# Substitutions in a nanobody against a Flavobacterium lipocalin-like protein

Target, a lipocalin-like domain-containing protein from Flavobacterium: MKKVLGLSLALAFFASCSDDDGPVDMGKLTRKWYQVSTEANGETEPYDENEVCGKDYIEFISGGTFKSVDVYDCDGTMPLMDTSTDTYTTSGHTITVGSGSNTGSVTVEKLNSNELKISYQDDWDGDGDEEKVIETYTSTP

Starting nanobody, numbered sequentially rather than by an antibody scheme: EVQLVESGGGVVQPGGSLRLSCVASRIPVSLRNMAWYRQTPGNQRDWLATISLFGARGYADSVKGRFTVSRDNAKNTVYLQMNSLRPEDTALYYCRDTVSDYWGQGTLVTVSS

Here is the predicted structure of the unmutated complex.
């Protein structure tokens, strides 16, 4: 019997209730991302390297172009920028930047229209043991 | 075969500043996590700062607010700007590609009055 059709909508509503708990929607990757923080060794450091005239960001562009913008100084209110580009690809939740034998990769931990978290293993405390480093980005300037 | 060449070390008075450079070959610094370490005789290398593939920066507590890591991708170079130097900053300074095991040769910084 199909008398539970109203409960069928509840199932759809039930699926939408967990939007913020970490699904990775790789379709949201193609936008500008502004650095928020880095977490390693149980410590989180806010990103504080921005100039007053503009913010550093990265951008993933449809078609496979990765762009990185470093605002390194201000000429009055005009940002002076160092911009670099490379290619990127994705496979599952891995982003790979570069081509041929010169590539770098990160794992996507969270991705929605507002937030990108990526991770990699590194030895940020120099003790010879690698630890997980998490970088958090926002799509909001 | 990656090579990392540090330079810019020297003798400076307490409170002074130095900028160290690390020129990389065979790897683009823009595609790596790049880090600075220092070492005093008889001790392990201490991590100081990292600049990540995507430009995030991390610092050891002992140098926060005094040292800044940066890079110039066009010159394939990573920098360590060291301000407010103290005698305890005297060490051999190394840069490293933290994704692989490549180390530079080191550049000596001496802070003495």
């Amino acid at each position: 019997m199909k008398k539970v059709l109203g409960l069928s909508l509840a199932l759809a509503f039930f699926a939408s209730c967990s939007d913020d708990d970490g699904p990775v929607d790789m379709g949201k990757l193609t936008r500008k991302w502004y650095q928020v923080s880095t977490e390693a060794n149980g410590e989180t450091e806010p990103y504080d390297e921005n100039e007053v005239c503009g913010k550093d960001y990265i951008e993933f562009i449809s078609g496979g172009t990765f762009k990185s913008v470093d605002v390194y100084d201000c000429d009055g209110t005009m940002p002076l920028m160092d911009t670099s580009t490379d290619t990127y690809t994705t496979s599952g939740h891995t982003i790979t930047v570069g081509s041929g034998s010169n590539t770098g990769s990160v794992t996507v931990e969270k991705l929605n229209s507002n937030e990108l978290k990526i991770s990699y293993q590194d030895d940020w405390d120099g003790d010879g043991d690698e630890e997980k480093v998490i970088e958090t980005y926002t799509s909001t300037p | 075969e990656v090579q990392l060449v540090e330079s810019g070390g020297g003798v400076v008075q307490p409170g002074g500043s130095l900028r160290l450079s690390c020129v990389a070959s065979r790897i683009p610094v823009s595609l790596r996590n790049m880090a600075w370490y220092r070492q005093t005789p008889g001790n392990q290398r201490d991590w100081l700062a990292t600049i990540s593939l995507f430009g995030a920066r991390g610092y050891a507590d002992s140098v926060k607010g005094r040292f800044t890591v940066s890079r110039d991708n066009a010159k394939n170079t990573v920098y360590l700007q060291m301000n407010s130097l103290r005698p305890e900053d005297t060490a051999l300074y190394y840069c490293r590609d933290t994704v692989s095991d490549y180390w530079g040769q080191g550049t000596l910084v001496t802070v003495s009055s």

Nothing was measured; all structures and effects on binding are a model's predictions.

## Round 1: S52Q

Ser52, in the binder's CDR2, hydrogen-bonded to target Glu135. With glutamine in its place, the design ranked far worse than the start. The model could not place the variant reliably, so no new contacts could be read; the longer side chain may not have fitted.

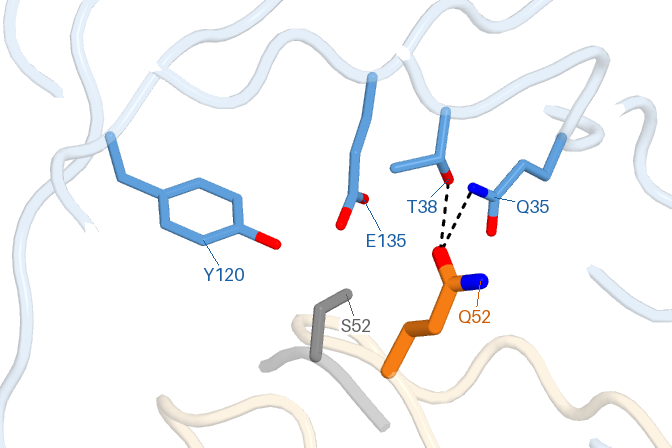
S52Q, with the old side chain in gray, the new one in orange, and target Gln35, Thr38, Tyr120 and Glu135 in blue. Here and below, any dashes link polar atoms that lie close in one sampled model; only those that persist from model to model count as bonds in the text.

## Round 2: S52E

Glutamate next replaced the same serine and its hydroxyl. Computed binding fell sharply, and the starting design stayed. The binding geometry was again uncertain, but extra length and a negative charge near target Glu135 were both plausible costs.

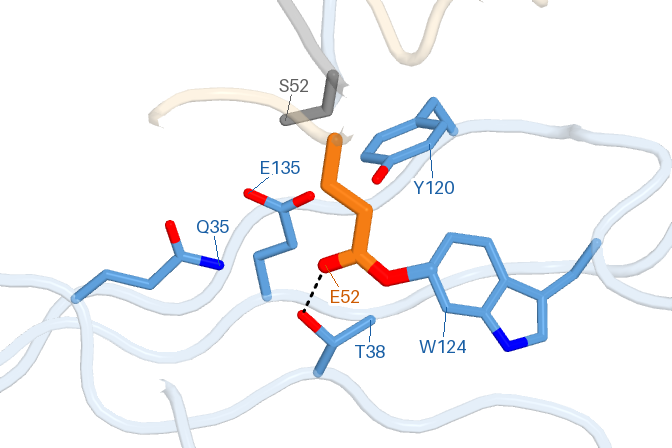
S52E among target Gln35, Thr38, Tyr120, Trp124 and Glu135.

## Round 3: L53M

CDR2 Leu53, which rested against target Gly104, became methionine. The variant ranked better and became the best design so far. Met53 kept the Gly104 contact, and binder Trp47 gained one with target Gly126. A flexible, unbranched chain may have fitted better over the backbone that glycine leaves exposed.

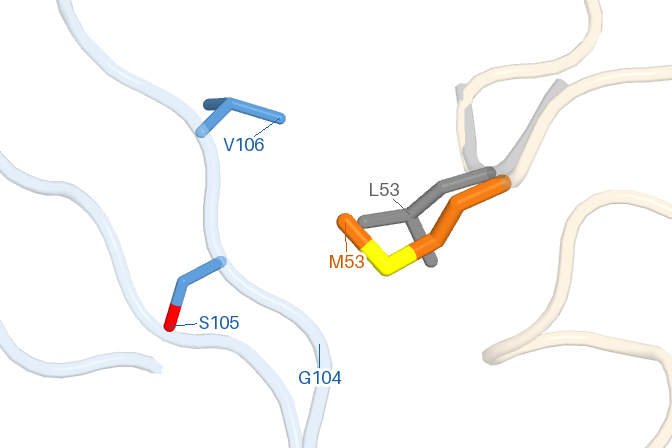
L53M beside target Gly104, Ser105 and Val106.

## Round 4: G58S

Serine replaced CDR2 Gly58, which only grazed target Trp124. The prediction was essentially unchanged, and the substitution was not kept. Ser58 lay against Trp124 while binder Trp47 lost its contact with that residue, so the gain and loss may have cancelled.

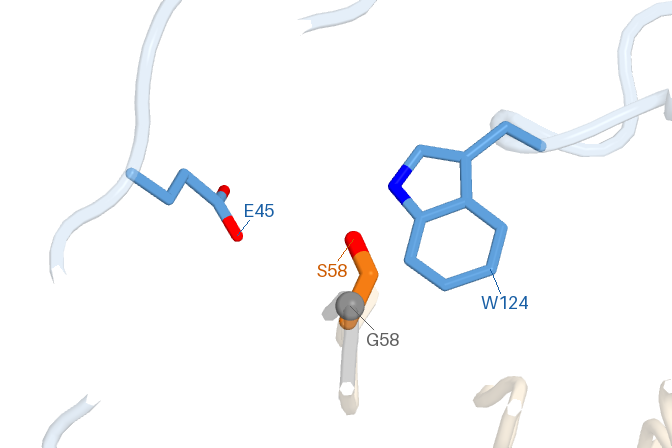
G58S with target Glu45 and Trp124.

## Round 5: S52W

In the best design so far, binder Ser52 touched target Trp124 as well as bonding to Glu135. Tryptophan here underperformed by a wide margin in silico. No dependable complex emerged, and the large indole probably exceeded the available space.

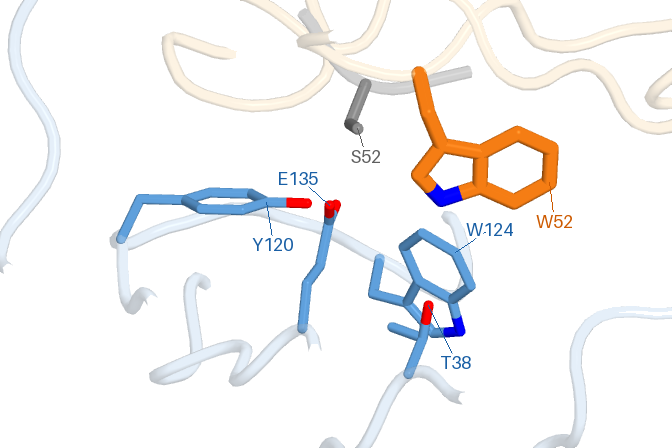
S52W near target Thr38, Tyr120, Trp124 and Glu135.

## Round 6: S100D

CDR3 Ser100, which had no lasting contact with the target, became aspartate. The modelled interaction got stronger, and S100D was carried forward alongside L53M. Asp100 made no consistent contact either, and binder Leu31 lost its contact with target Asn102. The contacts did not explain the gain.

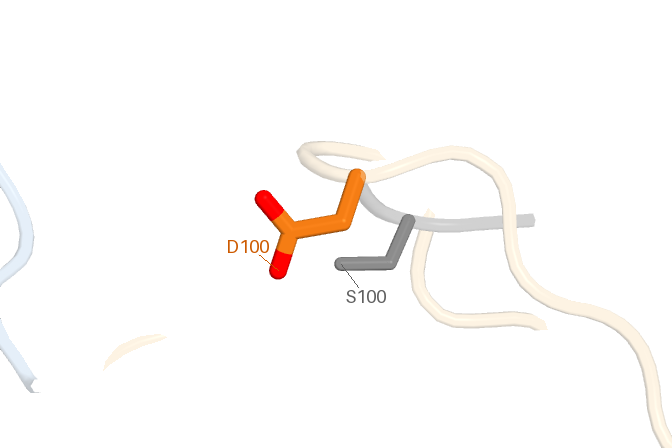
S100D, with no target residue near enough to be drawn.

## Round 7: G55Y+A56N

Two CDR2 neighbors changed together: Gly55, which brushed target Gln35 and Tyr47, and Ala56, which sat against Glu135. The pair came out far behind in the prediction. Tyr55 reached target Ser68 and Asp70, while Asn56 hydrogen-bonded to Thr38 and still touched Glu135. Despite these added contacts, the loop may have needed small residues or glycine's backbone freedom, though neither substitution was tested alone.

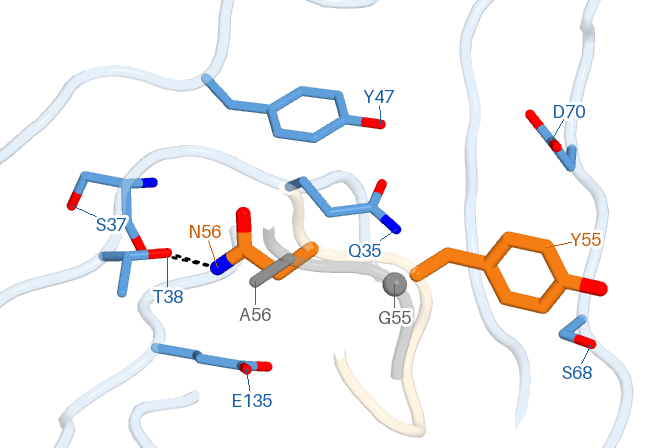
G55Y+A56N amid target Gln35, Thr38, Tyr47, Ser68, Asp70 and Glu135.

## Round 8: L31Q+M53L

CDR1 Leu31, lying against target Val97 and Thr103, became glutamine, while binder Met53, over Gly104, returned to leucine. This design ranked far worse than the best design so far.

Gln31 kept the old contacts, reached target Gly98 and Asn102, and hydrogen-bonded to Asp86 and the Thr103 backbone. Leu53 stayed on Gly104. Binder Arg57 gained a salt bridge to target Asp70, and binder Tyr59 met Glu49. Undoing L53M probably contributed to the loss, and the new hydrogen bonds may not have repaid the cost of stripping water from glutamine's amide.

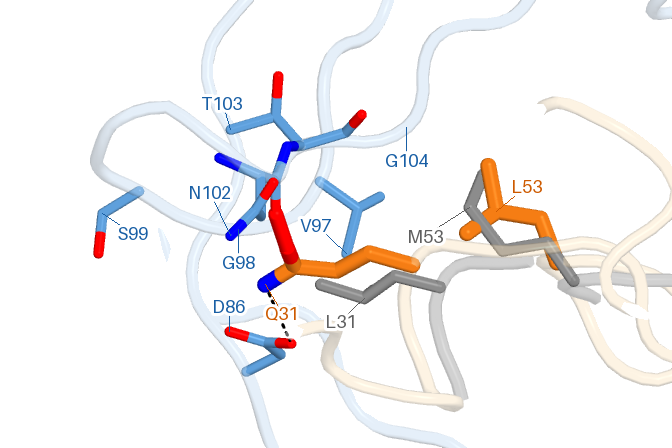
L31Q+M53L with target Asp86, Val97, Gly98, Asn102, Thr103 and Gly104.

## Round 9: N33D

Aspartate replaced CDR1 Asn33, which touched and hydrogen-bonded to target Asp122. Computed binding went down steeply. Asp33 sat against target Tyr120 and Asp122 without that hydrogen bond. Because asparagine and aspartate are similar in shape, the likely causes were the lost donor and repulsion between carboxylates. New bonds from binder Thr50 to the target's Trp124 backbone and from binder Arg57 to Asp70 did not compensate.

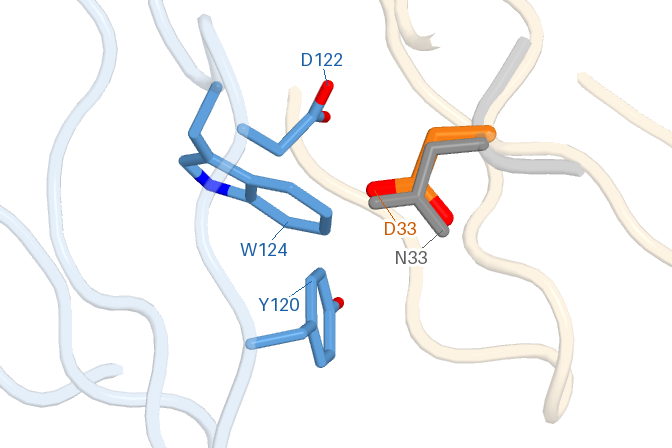
N33D beside target Tyr120, Asp122 and Trp124.

## Round 10: S52G

This substitution removed the binder's Ser52 side chain, which had contacted target Trp124 and Glu135. The variant ranked worse, though less severely than the earlier replacements here. Gly52 only skimmed target Tyr120 and Trp124, and binder Trp47 gained a hydrogen bond to the Trp124 backbone. Glycine could not crowd the site, so the loss suggested that the bond to Glu135 itself mattered.

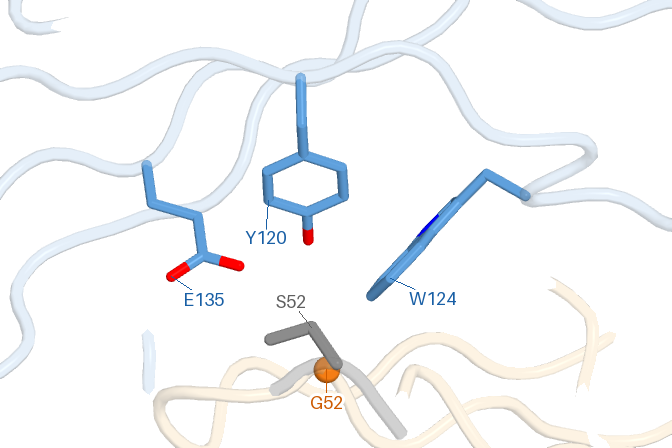
S52G with target Tyr120, Trp124 and Glu135.

## Round 11: S52V+R96H

Valine replaced binder Ser52, the partner of target Trp124 and Glu135, and histidine replaced CDR3 Arg96, then in marginal contact with target Asp123. The modelled interaction became much weaker, with no trustworthy placement of the nanobody. Valine's branching and lack of a hydroxyl could account for this, but its effect could not be separated from that of R96H.

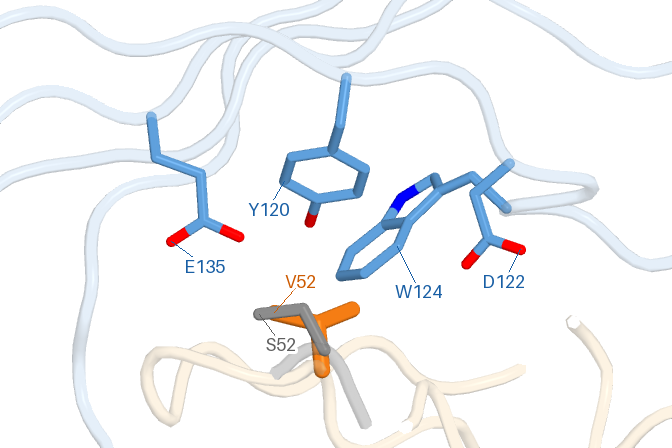
S52V near target Tyr120, Asp122, Trp124 and Glu135.

## Round 12: F54V

CDR2 Phe54 sat among target Ile58, Phe60, Phe66, Val97, Val106, Ile118 and Tyr137, a hydrophobic pocket formed by strand residues. Shortening it to valine left the design far behind in the prediction. The model found no convincing bound arrangement, presumably because valine was too small to anchor the loop in that pocket.

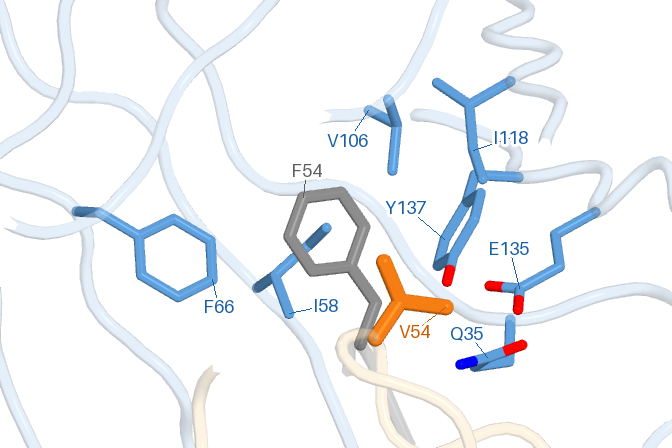
F54V laid onto the earlier design's pose, with target Gln35, Ile58, Phe66, Val106, Ile118, Glu135 and Tyr137.

## Round 13: S52T

Threonine added a methyl group to binder Ser52, next to target Trp124, and retained the hydroxyl that bonded to Glu135. It underperformed heavily in silico. Thr52 made only glancing contact with target Tyr120 and Glu135, and the hydrogen bond disappeared. Binder Ala56 also lost Glu135, although Arg57 gained salt bridges to target Asp56 and Asp70. The added branch probably kept the hydroxyl from sitting where serine's had.

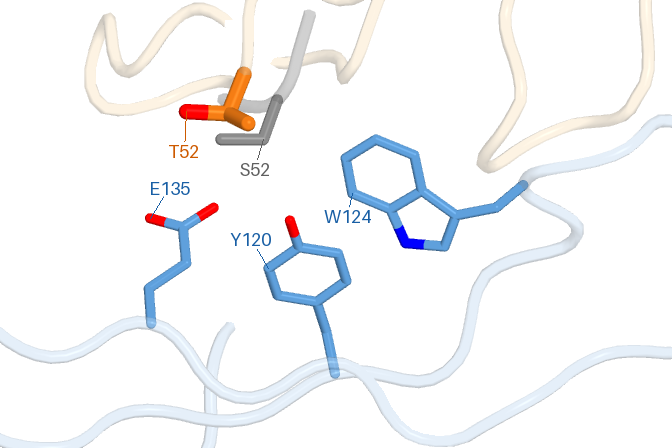
S52T beside target Tyr120, Trp124 and Glu135.

## Round 14: R32Y+M53L

CDR1 Arg32, hydrogen-bonded to the backbone of target Thr103, became tyrosine, and binder Met53, on Gly104, reverted to leucine. Computed binding went down. Tyr32 bonded to target Asn102 instead, and Leu53 still touched Gly104. Binder Leu31 traded Thr103 for Gly98 and Asn102, and binder Arg57 paired with target Asp70. The reversion alone might explain the decline, so tyrosine's own effect remained unclear.

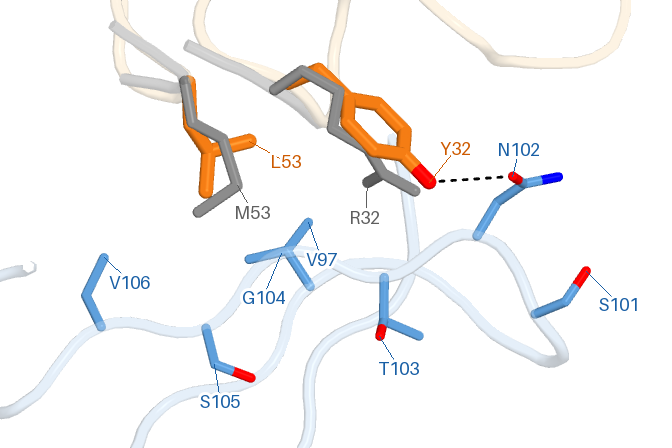
R32Y+M53L with target Val97 and the stretch from Ser101 to Val106.

## Round 15: G58H+Y59V

CDR2 Gly58 and Tyr59 had only faint contacts, with target Trp124 and Glu49 respectively. Replacing them with histidine and valine put the design ahead in the prediction, and both substitutions were kept.

His58 hydrogen-bonded to target Glu45 and leaned on Trp124, which binder Trp47 released. Val59 made no persistent contact. Ser58 had produced the same exchange at Trp124 without benefit, making the Glu45 bond a plausible contributor, although Y59V may also have helped.

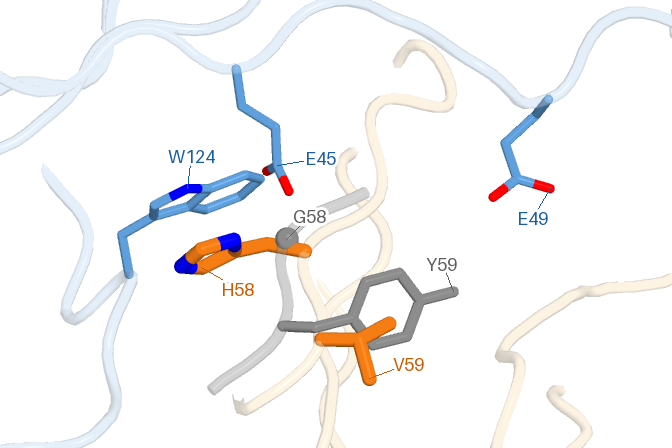
G58H+Y59V with target Glu45, Glu49 and Trp124.

## Round 16: F54I

Isoleucine replaced binder Phe54 in the target's hydrophobic pocket. The variant ranked far worse than the best design so far. Ile54 reached only target Phe66, Ile118 and Tyr137, and the nanobody shifted. Binder Arg32 lost its bond to Thr103, Asn33 its close fit against Asp122, and Trp47 its contact with Asp125. Binder Leu31 and His58 picked up target Asn102 and Thr38, respectively. As with valine, hydrophobicity seemed insufficient without the ring's size and reach.

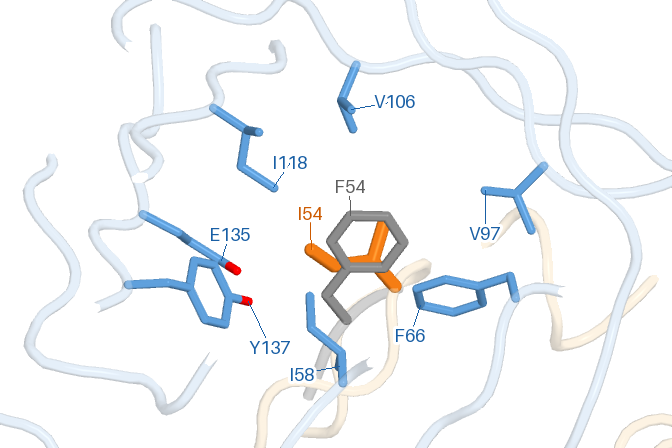
F54I among target Ile58, Phe66, Val97, Val106, Ile118, Glu135 and Tyr137.

## The resulting design

The best design overall carried L53M+G58H+Y59V+S100D. It ranked far better than the start, and its interface was predicted with confidence.

Final sequence: EVQLVESGGGVVQPGGSLRLSCVASRIPVSLRNMAWYRQTPGNQRDWLATISMFGARHVADSVKGRFTVSRDNAKNTVYLQMNSLRPEDTALYYCRDTVDDYWGQGTLVTVSS

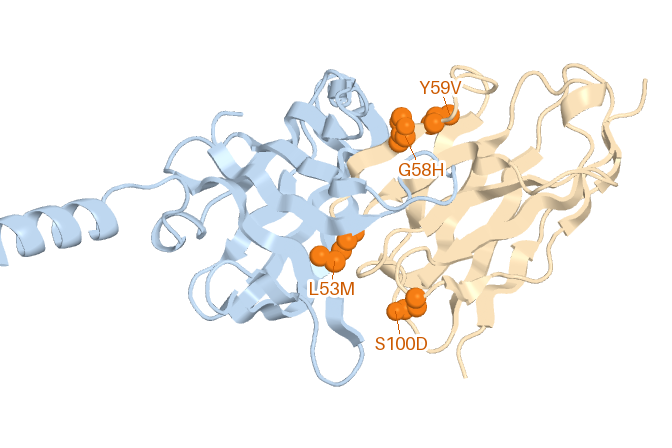
The whole final complex, with the target in pale blue, the binder in pale orange, and side chains that differ from the start as orange spheres.

## What this target wants from a binder

The predictions favored an interface centered on CDR2, with phenylalanine at binder position 54 filling the hydrophobic pocket and serine at 52 bonding to target Glu135. Every replacement tried at either position ranked lower. Methionine was preferred to leucine at 53, over target Gly104. Histidine at 58, reaching target Glu45 and Trp124, was favored together with valine at 59. Aspartate at 100 helped for no evident structural reason.

Around that core, the target's acidic residues were met by hydrogen-bond donors and positive charges. Binder Asn33 and Thr98 bonded to target Asp122, while binder Arg57, Lys64 and Arg96 formed salt bridges with Glu49, Glu45 and Asp123, respectively. Of these binder residues, only Asn33 was tested alone.

The predictions argued against smaller aliphatic residues at 54, larger or branched residues or glycine at 52, an acid at 33, and the combined enlargement of 55 and 56. Extra contacts alone were a poor guide, since several variants gained hydrogen bonds or salt bridges while their computed binding fell.